# Tuning a minibinder against a mycobacterial DUF892 protein

The target was a DUF892 family protein from Mycobacterium. Its binding site ran across several helices, where hydrophobic patches lay among charged side chains.

Target sequence: MVMTDPVSAPSDEAVRLWVESYQGEVLGEAYFAGMAKRVTDPVLREKVDLLRCLERSTKELLEPVIKRLGVAAEPDQAILDAAGNVADVEYLPMLQTFATAAAEYLGRYTRLRKLVEPSDAAIVDQLIAHELAFELFARRELAGDSDDSTEPIRALSHVTC

The binder, a 92-residue miniprotein, met this site with an N-terminal loop and two helices.

Starting binder sequence: GFIRELSEEEEKLNNQALIDYLKENVKKVSEESFKYVFLILISSPLITGKPAGTPELEEEKEKLYQLYKKIDKNDAKEKIELLDILEKRLNA

In silico complex, binder last:
């Protein structure tokens, strides 16, 4: 029987939430990288490139946690390839889909926040900030207020483009 | 991202965590973000008490949204009282 110290080890739920978080960012980065190749409007491409940068930056934020957990978290290559090759997705419908997903991730991250050790709280707060910034961006874009939509994302402390 | 379906138990835990987050950060969260998270909460069948995708849910959601519209957005206590209403419904 393999024993772990439950006080010093994350719960199975926390591990699942960390892994799902990381996988979402990996797949999101692949998706926006693929979309950026297909978009021809330079203004839209710049925004899609920012979303790719956001996903990458948050993935990189999570990498030390995934390494410390010692778990296999990389998505299956076939799923990763599918994410990068989603065809004929229109910009505004894409934003609506991702806004729905971000709302569901926000719920998961606030739950994860309650499960983690204090030393990981700042990372989870950045995950929450990521989803709120994306939601503000998506809402402004969907409302046609596209001139200053990107600022909430660019203001995130962990985002480096 | 790509996420799996939530169980009812997980949805309840998520809604409770969102309420707790807003209460704990009521002075730090922008009004736009508070409104957005509030809209997420009042869209939940677990808070409205109505089935998803029904006119009854939309009617209840609108009633709860009117409570938000009436509060002083600069008054943290009124925001917390509003969240207490949602929490009571979630745990009813």
């Amino acid at each position: 029987m393999v024993m772990t110290d439950p006080v010093s080890a994350p719960s199975d739920e926390a591990v699942r939430l960390w892994v799902e978080s990381y996988q979402g960012e990996v797949l999101g980065e692949a998706y926006f990288a693929g979309m950026a190749k297909r978009v021809t409007d330079p203004v839209l491409r710049e925004k899609v490139d920012l979303l790719r940068c956001l996903e990458r930056s948050t993935k990189e934020l999570l990498e030390p946690v995934i390494k410390r957990l010692g778990v296999a978290a990389e998505p299956d290559q076939a799923i990763l390839d599918a994410a990068g090759n989603v065809a004929d997705v229109e910009y505004l419908p894409m934003l609506q889909t991702f806004a729905t997903a971000a709302a569901e991730y926000l719920g998961r991250y606030t739950r994860l926040r309650k499960l983690v050790e204090p030393s990981d709280a700042a990372i989870v707060d950045q995950l929450i900030a990521h989803e709120l910034a994306f939601e503000l961006f998506a809402r402004r874009e969907l409302a046609g207020d596209s001139d200053d939509s990107t600022e909430p994302i660019r203001a995130l402390s962990h985002v480096t483009c | 991202g790509f996420i799996r379906e939530l169980s009812e138990e997980e949805e309840k835990l998520n809604n409770q965590a969102l309420i707790d987050y807003l209460k704990e950060n009521v002075k730090k969260v922008s009004e736009e973000s508070f409104k957005y998270v509030f809209l997420i909460l009042i869209s939940s069948p677990l808070i409205t008490g109505k089935p998803a995708g029904t006119p009854e849910l939309e009617e209840e959601k609108e009633k709860l949204y009117q409570l938000y519209k009436k509060i002083d957005k600069n008054d943290a206590k009124e925001k917390i009282e509003l969240l207490d209403i949602l929490e009571k419904r979630l745990n009813a």

All structures and binding outcomes here were computed, not measured. Each candidate was made from the best design so far and compared with it.

## 1. N14Y and Y36Q

Binder Asn14, in helix 1, lay against target Gly107 and hydrogen-bonded to Arg111. Binder Tyr36, in helix 2, rested on target Glu135 and Arg139 and hydrogen-bonded to the glutamate. The double mutant was predicted to engage the target far less strongly than the starting design, and was dropped. It had no reliable pose. A tyrosine may have been too bulky opposite the glycine, but either mutation could have been responsible.

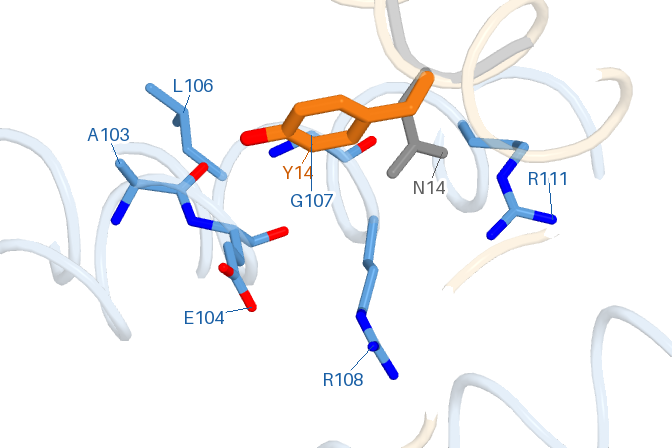
N14Y overlaid on the earlier pose near target Gly107 and Arg111, with the old side chain gray, the new one orange and target residues blue. Only one of the repeated predictions is pictured each time, with dashes for its possible hydrogen bonds; only those that persist from model to model count as bonds in the text.

## 2. E32L and S33M

In helix 2, binder Glu32 touched target Leu136 and formed a salt bridge with Arg140, while binder Ser33 touched target Leu132. The predicted effect was strongly detrimental, so the starting design stayed. The candidate could not be placed with confidence. Leucine cannot form a salt bridge, a plausible cost, though the larger methionine may also have interfered.

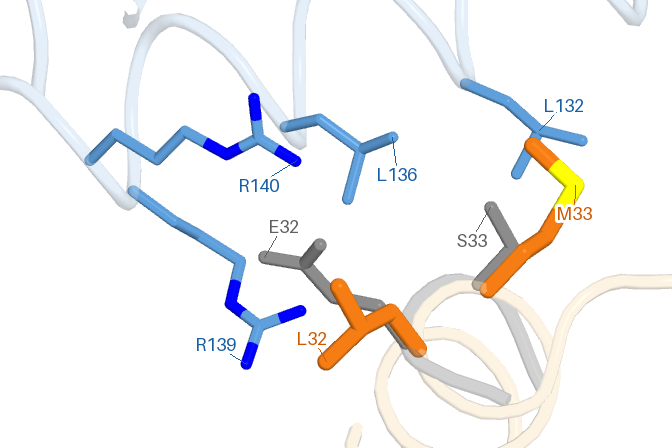
E32L and S33M overlaid on the earlier pose beside target Leu132, Leu136 and Arg140.

## 3. Y36K

Here binder Tyr36, the ring lying on target Glu135 and Arg139, was changed alone. The mutation was modelled as highly destabilizing for binding and was discarded. No dependable pose emerged. Although lysine might have paired with the glutamate, it probably sacrificed broad packing and brought a positive charge near the arginine.

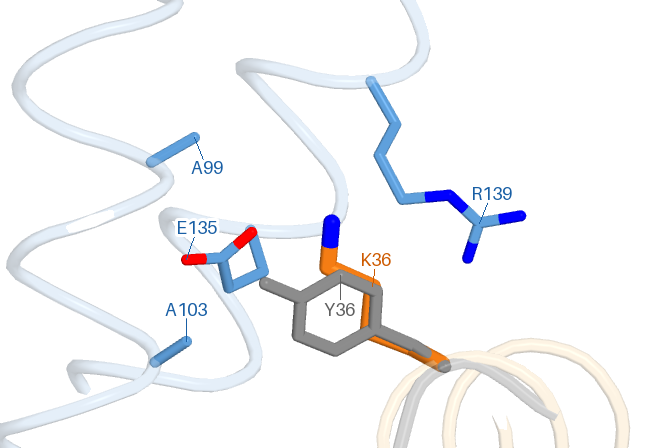
Y36K overlaid on the earlier pose beside target Glu135 and Arg139.

## 4. E32Y

Tyrosine replaced binder Glu32, the partner of target Leu136 and Arg140. Computationally, this candidate bound very unfavorably compared with the starting design, which was kept. Its placement was uncertain. Both candidates that removed this acid fared badly, suggesting that an uncharged side chain could not make up for the salt bridge.

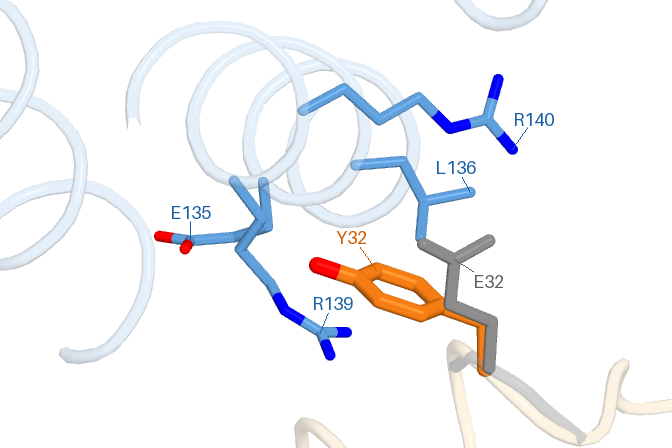
E32Y overlaid on the earlier pose beside target Leu136 and Arg140.

## 5. N14D

Binder Asn14, next to target Gly107 and Arg111, became an acid of nearly the same shape. In the prediction this seemed to hurt binding, and asparagine stayed. There was no trustworthy pose to explain why. A nearby arginine might seem to invite aspartate, but burying a charge against the target helix may have cost more than it returned.

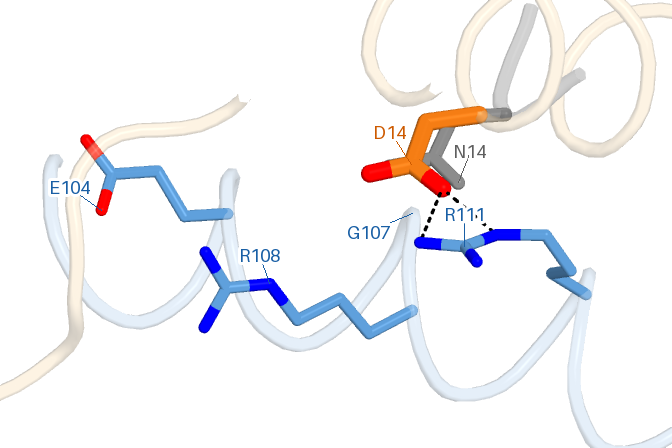
N14D with target Glu104, Gly107 and Arg111.

## 6. I40D

Binder Ile40, in helix 2, touched only target Ala103. Set against the starting design, I40D ranked far higher for predicted binding and became the best design so far.

Asp40 kept the alanine contact and formed a salt bridge with target Arg139, which probably outweighed repulsion from nearby target Glu135. Elsewhere, binder Phe2 gained contact with target Tyr31, and binder Tyr36 reached target Leu136 while losing its hydrogen bond to Glu135. A hydrophobic residue with little to pack against can be worth trading for a complementary charge.

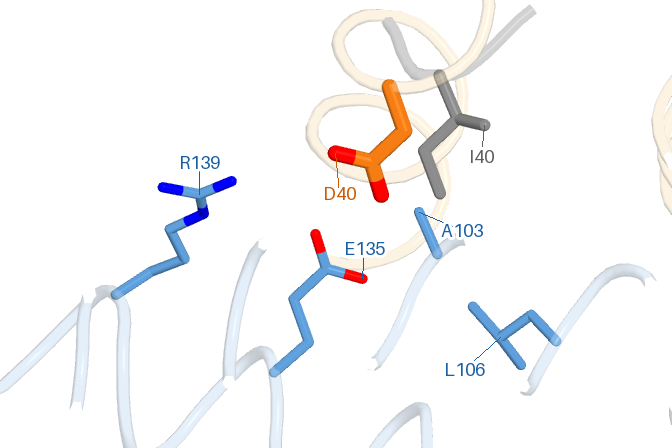
I40D with target Ala103, Glu135 and Arg139.

## 7. F2M and A17V

In the loop, binder Phe2 nestled against target Leu27, Gly28, Tyr31 and Ala83, with a backbone hydrogen bond to Tyr105. Binder Ala17, in helix 1, faced target Thr110 and Arg111. The candidate was predicted to engage far more weakly than the best design so far and was set aside. It found no convincing pose. Loss of the aromatic ring, crowding by the branched valine, or both could have been the cause.

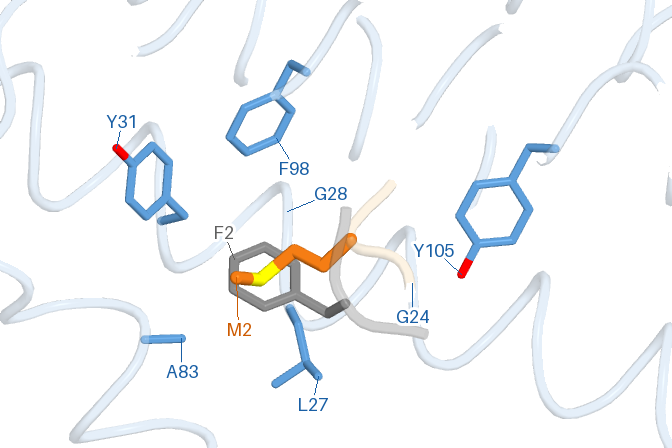
F2M with target Leu27, Gly28, Tyr31 and Ala83.

## 8. N14I and D40L

Two polar binder residues became hydrophobic: Asn14, hydrogen-bonded to target Arg111, and Asp40, paired with target Arg139. The computed verdict was strongly detrimental, and neither mutation was kept. The pose was unreliable, but neither new side chain could have made those polar interactions. Their separate costs remained unknown.

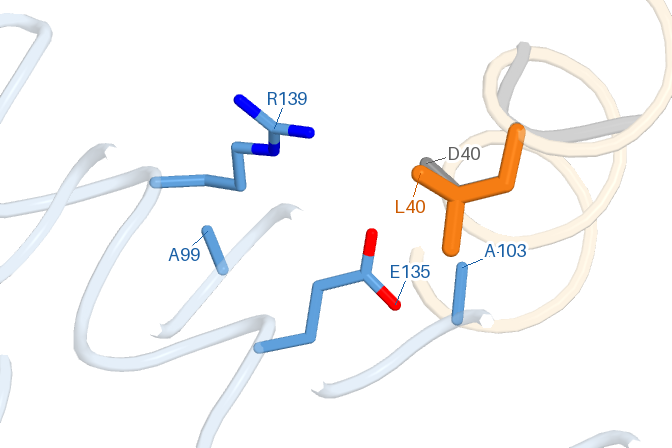
D40L overlaid on the earlier pose beside target Ala103, Glu135 and Arg139.

## 9. G1M and R4F

Binder Gly1 only grazed target Ala101 and Tyr105. Binder Arg4, also in the loop, made a salt bridge with target Glu20 and a backbone hydrogen bond to Arg108, but lay near the positive charges of target Arg16 and Arg108. The pair was predicted to stabilize binding, and both mutations were carried forward with I40D.

Met1 now lay against target Phe98, and Phe4 against target Arg108. Binder Ile3 lost contact with target Tyr105, as did binder Leu6 with target Arg108. New packing or reduced repulsion could have explained the gain, but this candidate could not apportion the credit.

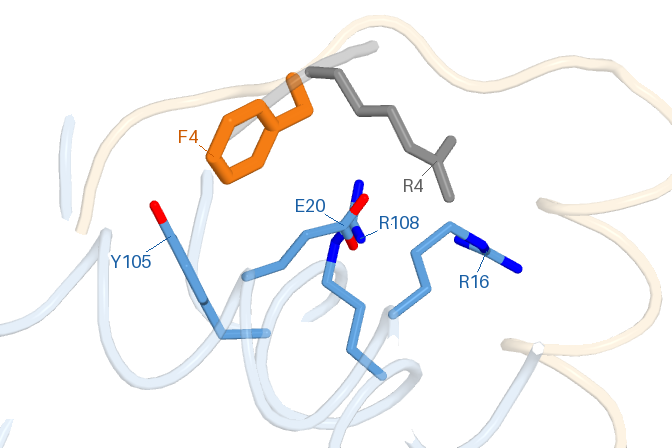
R4F with target Arg16, Glu20 and Arg108.

## 10. E10Y

Binder Glu10, in helix 1, formed salt bridges with target Arg16 and Arg111. In the calculation, E10Y bound much less favorably than the best design so far, so glutamate remained. No clear binding arrangement resulted. A neutral ring was presumably a poor substitute for an acid amid these arginines.

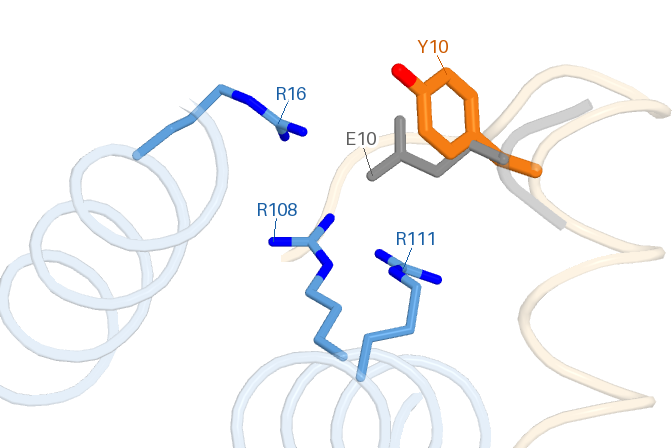
E10Y with target Arg16, Arg108 and Arg111.

## 11. A17Y

The methyl group of binder Ala17 sat against target Thr110, Arg111 and Lys114. Tyrosine appeared to hurt predicted binding severely and was rejected. The binder could not be positioned reliably. The likeliest reason was a lack of room between the helices, which would also fit the earlier candidate containing A17V.

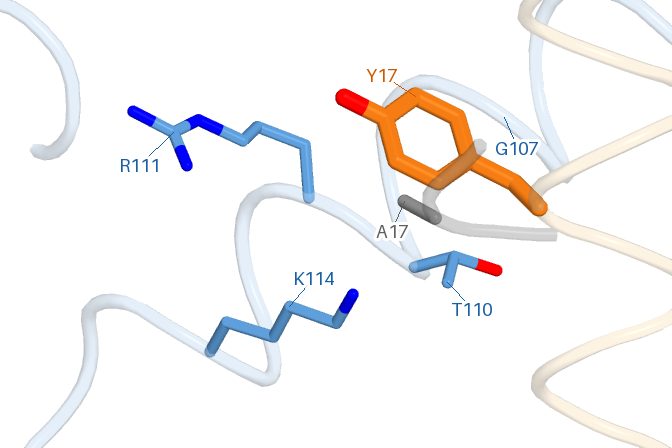
A17Y with target Thr110, Arg111 and Lys114.

## 12. M1I and D40T

Binder Met1 touched target Phe98, while binder Asp40 touched target Ala103 and paired with Arg139. Against the best design so far, this candidate ranked far lower for predicted binding and was not retained.

Ile1 contacted target Tyr31 as well as Phe98. Thr40 still touched the alanine but had no salt bridge, and a backbone hydrogen bond between binder Leu18 and target Thr110 also disappeared. Given the result for I40D alone, the missing charge was the likelier cause, although M1I was never tested separately.

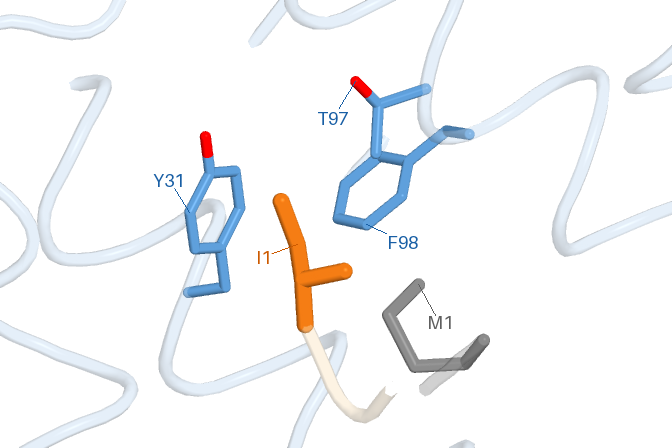
M1I near target Tyr31 and Phe98, with the old binder overlaid on the new pose.

## 13. L18I

In the best design so far, binder Leu18 in helix 1 was linked to target Thr110 by a backbone hydrogen bond. The L18I candidate was predicted to engage the target more strongly, and the mutation was adopted.

Ile18 packed against target Leu106 and Gly107, and binder Val37 also came into contact with that leucine. Isoleucine is the same size as leucine but branches nearer the backbone, which may have let both binder helices settle more snugly on this patch.

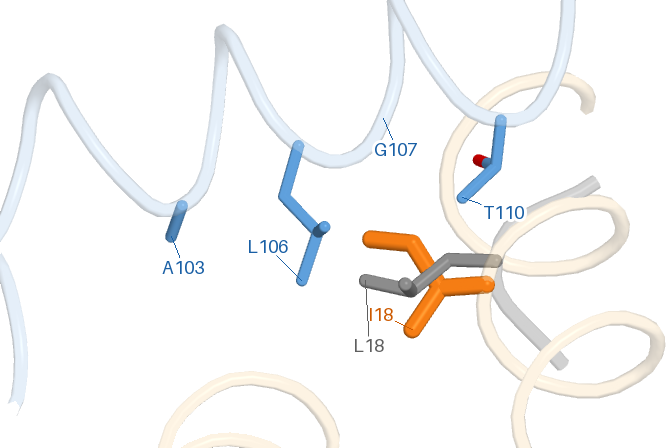
L18I with target Leu106, Gly107 and Thr110.

## 14. F4R

Binder Phe4, resting on target Arg108, was returned to arginine. The change was computed to be inconsequential, and phenylalanine stayed.

Arg4 recovered its salt bridge with target Glu20 and its backbone hydrogen bond to Arg108, but again sat near the like charge of target Arg16. These interactions apparently balanced the lost ring packing. This hinted that G1M had supplied the gain in candidate 9, although L18I had since altered the background.

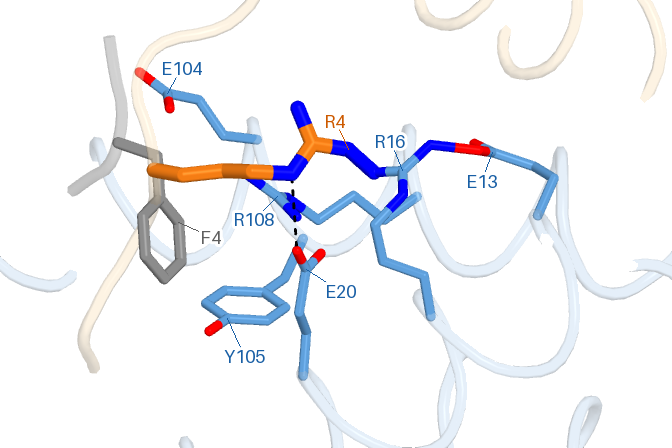
F4R with target Arg16, Glu20 and Arg108.

## 15. I3P

Binder Ile3, in the loop, touched target Ala101. Proline was modelled as neutral for binding and was not carried forward.

Pro3 contacted target Thr97, Phe98 and Ala101, while binder Met1 gained backbone hydrogen bonds with target Gly24, Glu25 and Glu55. The contacts did not explain why these additions brought no benefit, a reminder that a busier interface need not be a better one.

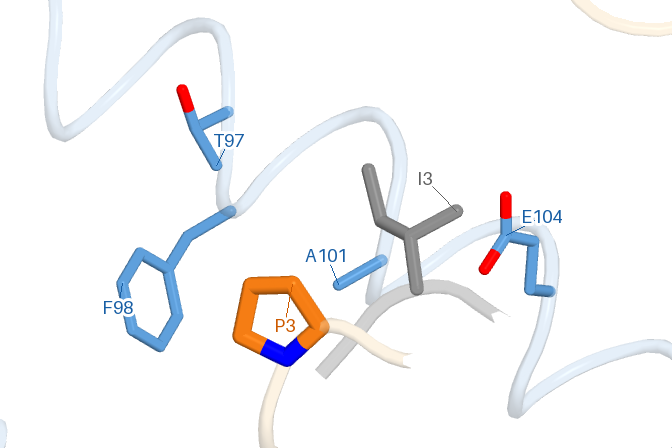
I3P with target Thr97, Phe98 and Ala101.

## The resulting design

The overall best was candidate 13, which carried G1M, R4F, L18I and I40D. It ranked far above the starting design for predicted binding, and its interface was modelled with confidence.

Final binder sequence: MFIFELSEEEEKLNNQAIIDYLKENVKKVSEESFKYVFLDLISSPLITGKPAGTPELEEEKEKLYQLYKKIDKNDAKEKIELLDILEKRLNA

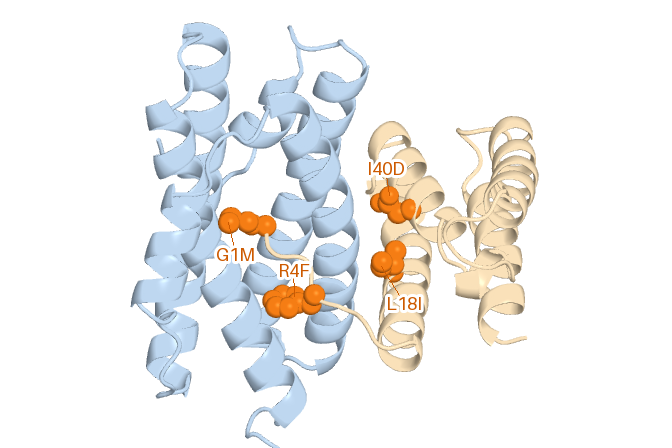
The final complex, with the target pale blue, the binder pale orange and side chains that differ from the start as orange spheres.

## What this target wants from a binder

The predictions favored acids facing the target's arginines: binder Glu10 near target Arg16, Arg108 and Arg111, binder Glu32 at target Arg140, and binder Asp40 at target Arg139. Binder Asp20 also paired with target Lys114, but was never varied.

Along target Leu106 to Arg111, they favored a close fit, with a neutral amide at binder position 14, a small alanine at 17 and isoleucine over leucine at 18. Binder Tyr36 supplied broad packing across target Glu135, Leu136 and Arg139. In the binder's loop, a hydrophobic residue at position 1 reaching target Phe98 and an aromatic one at position 2 looked useful, though neither was tested alone. Position 3 accepted isoleucine or proline, and position 4 phenylalanine or arginine.

The predictions argued against removing the binder's acids at 10, 32 or 40, enlarging Ala17, or replacing Tyr36 with a flexible polar side chain. They also disfavored aspartate at 14, so a neighboring arginine was not by itself a reason to add an acid.